# Reading a minibinder interface on a JAB domain, one mutation at a time

A tyrosine on a loop of our target offers a binder both an aromatic ring to lean on and a hydroxyl to hydrogen-bond with. The target is a JAB domain-containing protein from Bradymonadales, and the binder is a helical minibinder of 71 residues.

Target sequence: MSASSKTIDARWTPALLNELTRWVSRAYPEEGCGLILQGEGDAWRFHGCENVADKYHRLDPEQYPRTARDFYMIDPMEFVRADERGEALAVIVHSHPDVGDYFSAEDIAAATFPRDSDDEPLEPIYPDTDYLVVSVRKGKADGATLFRFDEERGEFASVKRFTEQELTGSAAPVA

Starting binder: MDRSLREVFRDLAERYLDAPGLSPEQFLHQFRRDHGPALAAATGMSQREVFRFLVEEYNDLIEEYERRKAR

All structures and binding effects here come from computation, not experiment. Each design makes one mutation in the working design, the best binder so far.

## Design 1: What does Q30R do?

Q30, on the binder's second helix, only grazes the target's F113 and P114.

Prediction: Binding is essentially unchanged. R30 rests against target F113 while binder R33 loses that contact, so the two may simply trade places. Q30 stays.

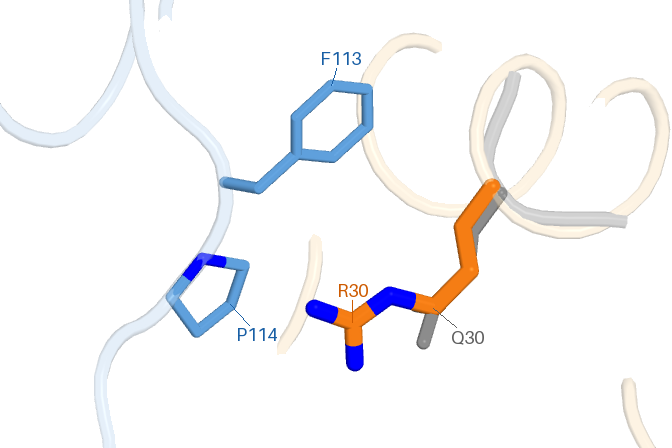
Q30R beside target F113 and P114, with the old side chain gray, the new one orange and target residues blue. Here and below, any dashes link polar atoms that lie close in one sampled model; the text follows the consensus of the predictions, so the two can differ.

## Design 2: Does the hydroxyl of F51Y matter?

F51, on the binder's third helix, lies against the target's F79 and V80.

Prediction: The designs come out level. Tyrosine keeps both contacts and its hydroxyl finds no partner, which suggests either ring serves. F51 stays.

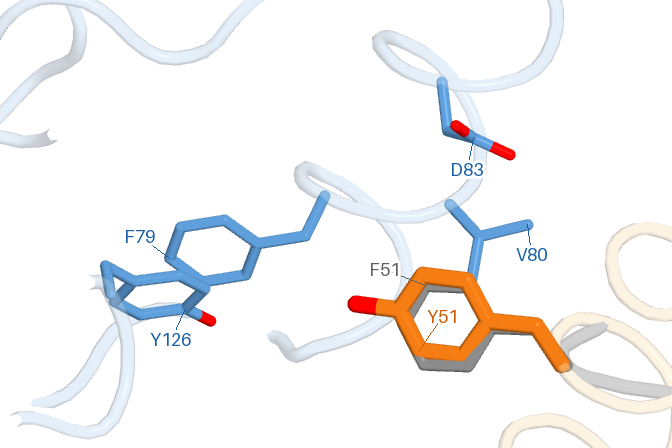
F51Y with target F79, V80, D83 and Y126.

## Design 3: How does R52I fare?

The neighboring binder residue, R52, touches target V80 and forms a salt bridge with target E84.

Prediction: This is a far poorer predicted binder, and it is dropped. Isoleucine still reaches V80 but cannot pair with E84, a likely reason for the loss. Nearby, binder R48 loosens its hold on target D83 and E84.

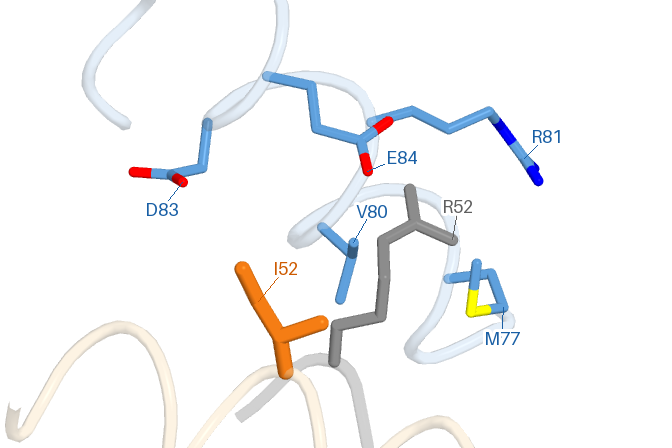
R52I with target M77, V80, R81, D83 and E84.

## Design 4: What happens with V55Q?

V55, on the binder's third helix, nestles among the target's P76, M77 and V80.

Prediction: By the model, the mutant is far less likely to bind. It cannot be placed reliably, so its contacts are unknown. A longer, polar side chain probably fits this greasy patch badly, and V55 stays.

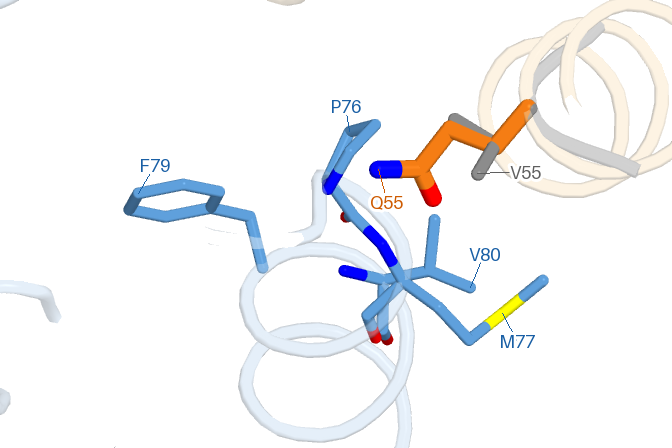
V55Q laid onto the earlier design's pose, with target P76, M77, F79 and V80.

## Design 5: What does E25V change?

E25, on the binder's second helix, touches target F79 and hydrogen-bonds to the loop tyrosine, target Y126.

Prediction: The mutant is predicted to bind more tightly and becomes the working design. Valine gives up the hydrogen bond and sits against target F79, I125 and Y126. These largely nonpolar surroundings likely suit it better than a carboxylate, which is costly to pull from water.

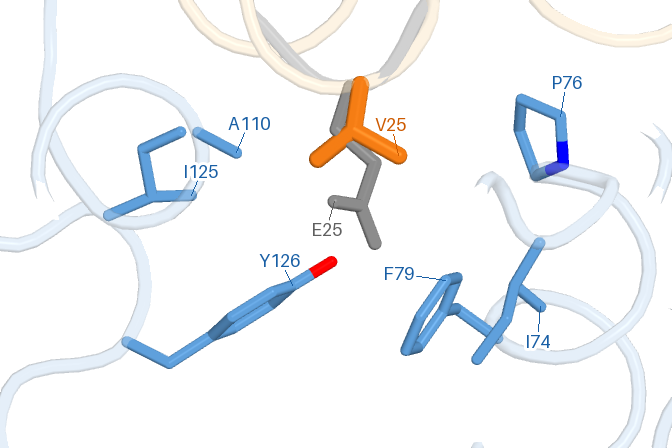
E25V among target P76, F79, I125 and Y126.

## Design 6: Does R71L make a difference?

R71 ends the binder chain and has no lasting contact with the target.

Prediction: Neither design comes out ahead. Leucine also finds no partner, probably because the tail is out of reach, though binder K69 gains a hydrogen bond to the backbone of target L59. R71 stays.

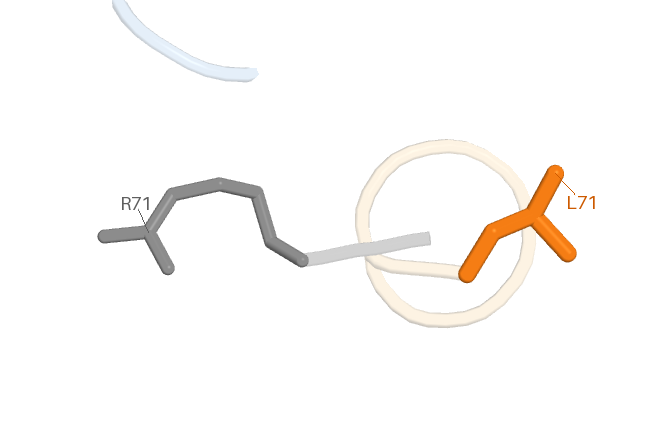
R71L with the old binder laid onto the new pose and no target residue near enough to draw.

## Design 7: What about R52Q?

Binder R52 still lies against target V80 and pairs with the charge of target E84.

Prediction: The mutant is predicted to bind more weakly and is set aside. Glutamine keeps the V80 contact and hydrogen-bonds to E84. The loss is smaller than with isoleucine, suggesting that a neutral hydrogen bond partly replaces the salt bridge.

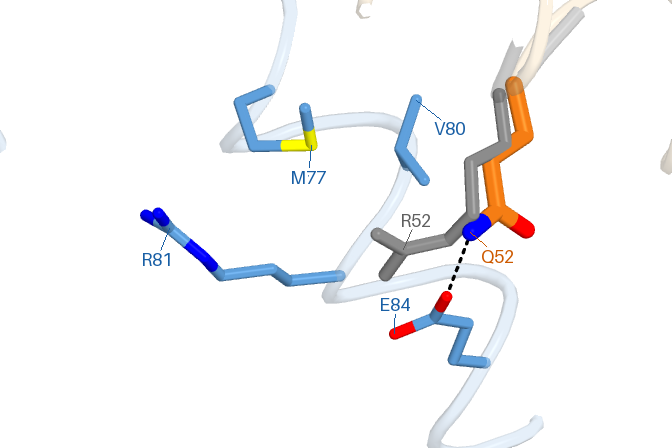
R52Q with target M77, V80, R81 and E84.

## Design 8: What follows from H29A?

H29, on the binder's second helix, touches the target's F113, I125 and Y126 and hydrogen-bonds to the tyrosine.

Prediction: The mutant is about as likely to bind. Alanine loses Y126 but still meets F113 and I125, so the hydrogen bond appears dispensable. H29 stays.

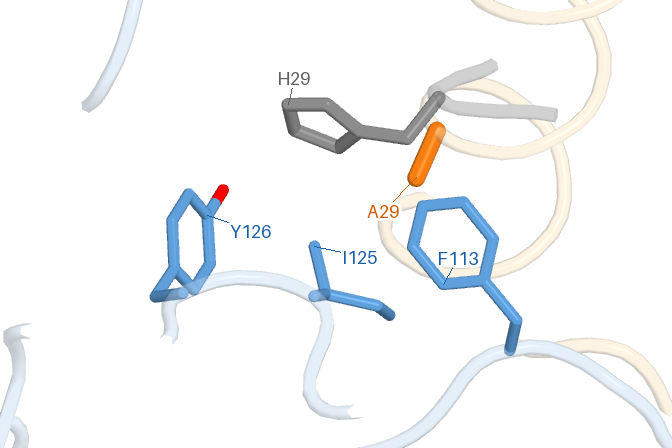
H29A with target F113, I125 and Y126.

## Design 9: How does F27K compare?

F27 sits on the same binder helix, without any consistent contact with the target.

Prediction: F27K comes out ahead and joins E25V in the working design. Lysine hydrogen-bonds to target Q63 and Y64 and lies along the latter's ring. Its long, amine-tipped chain likely suits this polar loop, although contacts shift elsewhere too: binder D18 now reaches target Q63, and binder P20 replaces L22 against target P114.

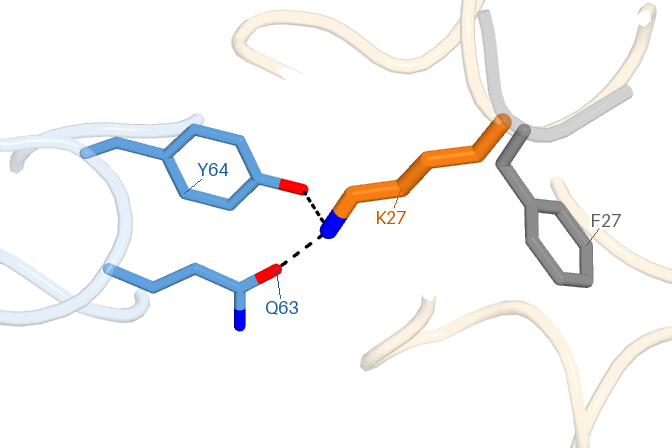
F27K with target Q63 and Y64.

## Design 10: What does Q30R do in this setting?

In the current working design, Q30 rests against both F113 and P114 of the target.

Prediction: This time the mutant falls far behind, and Q30 stays. Arginine keeps only P114, while binder D18 and P20 lose their new contacts. Since the same mutation is neutral in the starting binder, the rearranged interface may have less room for it.

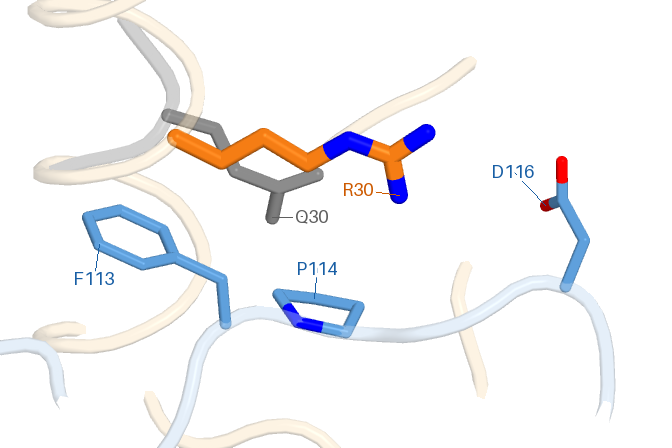
Q30R with target F113, P114 and D116.

## Design 11: What is the effect of L22M?

L22, in the loop before the binder's second helix, now tucks against the target's F71, A109 and A110.

Prediction: Methionine makes a much poorer predicted binder and is not kept. It leaves that patch for target P114, which binder P20 no longer touches. Leucine's branched shape probably fits in a way that hydrophobicity alone cannot match.

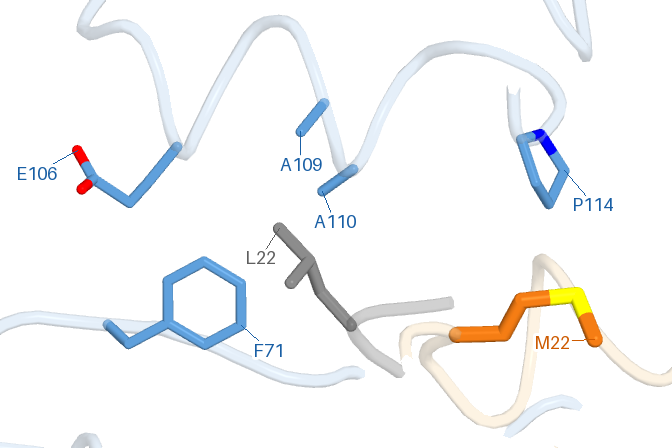
L22M with target F71, E106, A109, A110 and P114.

## Design 12: Does K69R shift anything?

K69, near the end of the binder's third helix, leans on target L59.

Prediction: Binding holds about steady. Arginine keeps the contact and adds a hydrogen bond to the L59 backbone, perhaps worth little where water can compete. K69 stays.

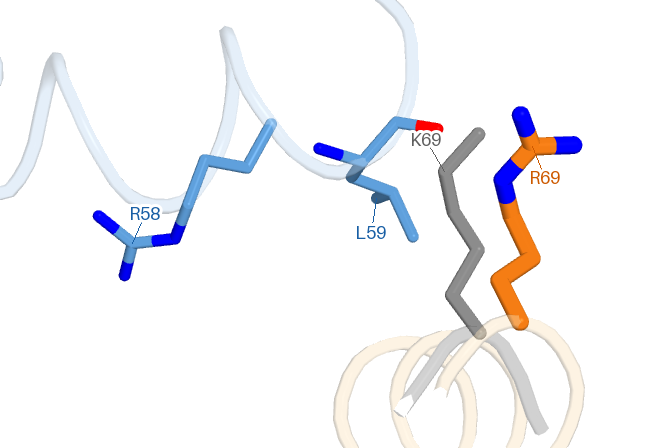
K69R with target R58 and L59.

## Design 13: Where does E66L lead?

A turn earlier on that helix, binder E66 touches target K55.

Prediction: The result is a near tie. Leucine touches target K55 and L59, and binder E63 gains a salt bridge to K55, but binder E56 loses target M77. These changes may offset each other, and E66 stays.

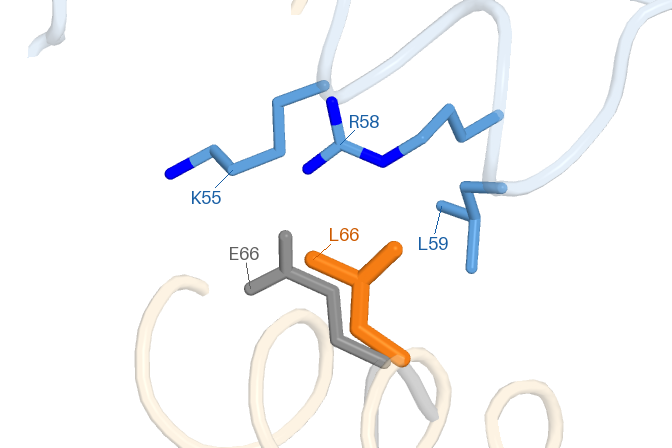
E66L with target K55, R58 and L59.

## Design 14: How does Y65H perform?

Y65, also on the binder's third helix, lies against target L59.

Prediction: The mutant is an equally good predicted binder, or nearly so. Histidine makes the same contact, suggesting that a smaller ring is enough. Y65 stays.

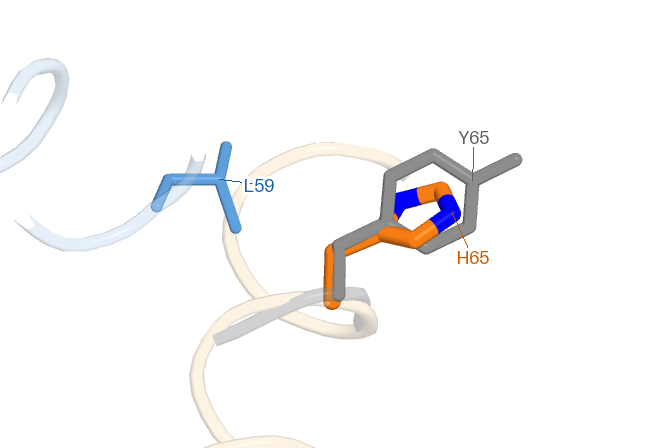
Y65H with target L59.

## Design 15: What comes of R48N?

R48, early in the binder's third helix, touches target D83 and E84 and forms a salt bridge with D83.

Prediction: The model sees little difference. Asparagine keeps just a hydrogen bond to D83, so a charge seems less important here than at binder position 52. R48 stays.

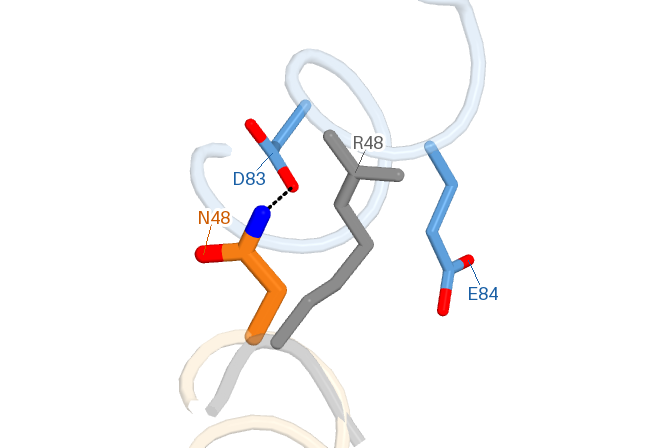
R48N with target D83 and E84.

## Design 16: What does K27P do?

Binder K27 hydrogen-bonds to target Q63 and Y64 and rests on Y64.

Prediction: The mutant is predicted to bind far more weakly, so K27 stays. Proline loses these contacts, and binder D18 and P20 lose theirs. Lacking a backbone amide hydrogen, proline may also distort the helix.

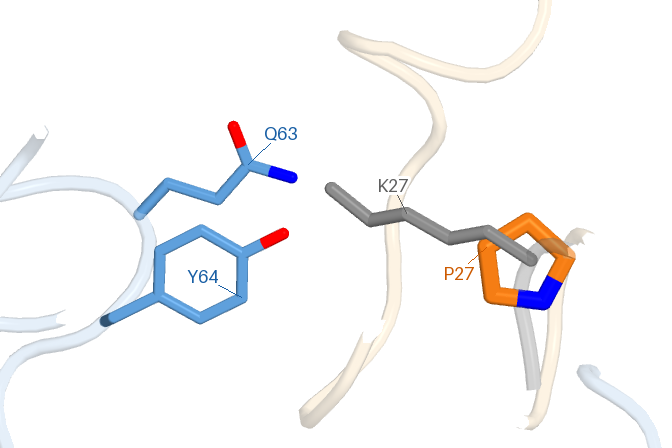
K27P with target Q63 and Y64.

## What this target wants

The best design carries E25V and F27K. It is a far better predicted binder than the start, with a confidently modelled interface.

Final binder: MDRSLREVFRDLAERYLDAPGLSPVQKLHQFRRDHGPALAAATGMSQREVFRFLVEEYNDLIEEYERRKAR

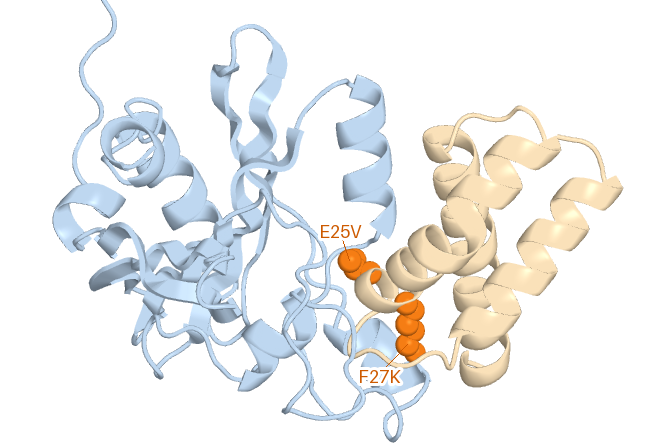
The final complex, with the target pale blue, the binder pale orange and the mutated side chains as orange spheres.

On and around the binder's second helix, the predictions favor a small hydrophobic residue at 25, against target F79 and Y126, and a lysine at 27 to reach target Q63 and Y64. With these in place, they prefer leucine at 22, by target F71, A109 and A110, and glutamine at 30, by target F113 and P114.

On the third helix, they favor a compact nonpolar residue at 55, against target P76, M77 and V80, and a positive charge at 52, facing target E84. Binder positions 29, 48, 51, 65, 66, 69 and 71 each tolerate the one substitution tried.

The changes to avoid, by the model, are an uncharged residue at 52, glutamine at 55, methionine at 22, proline at 27 and, once V25 and K27 are present, arginine at 30.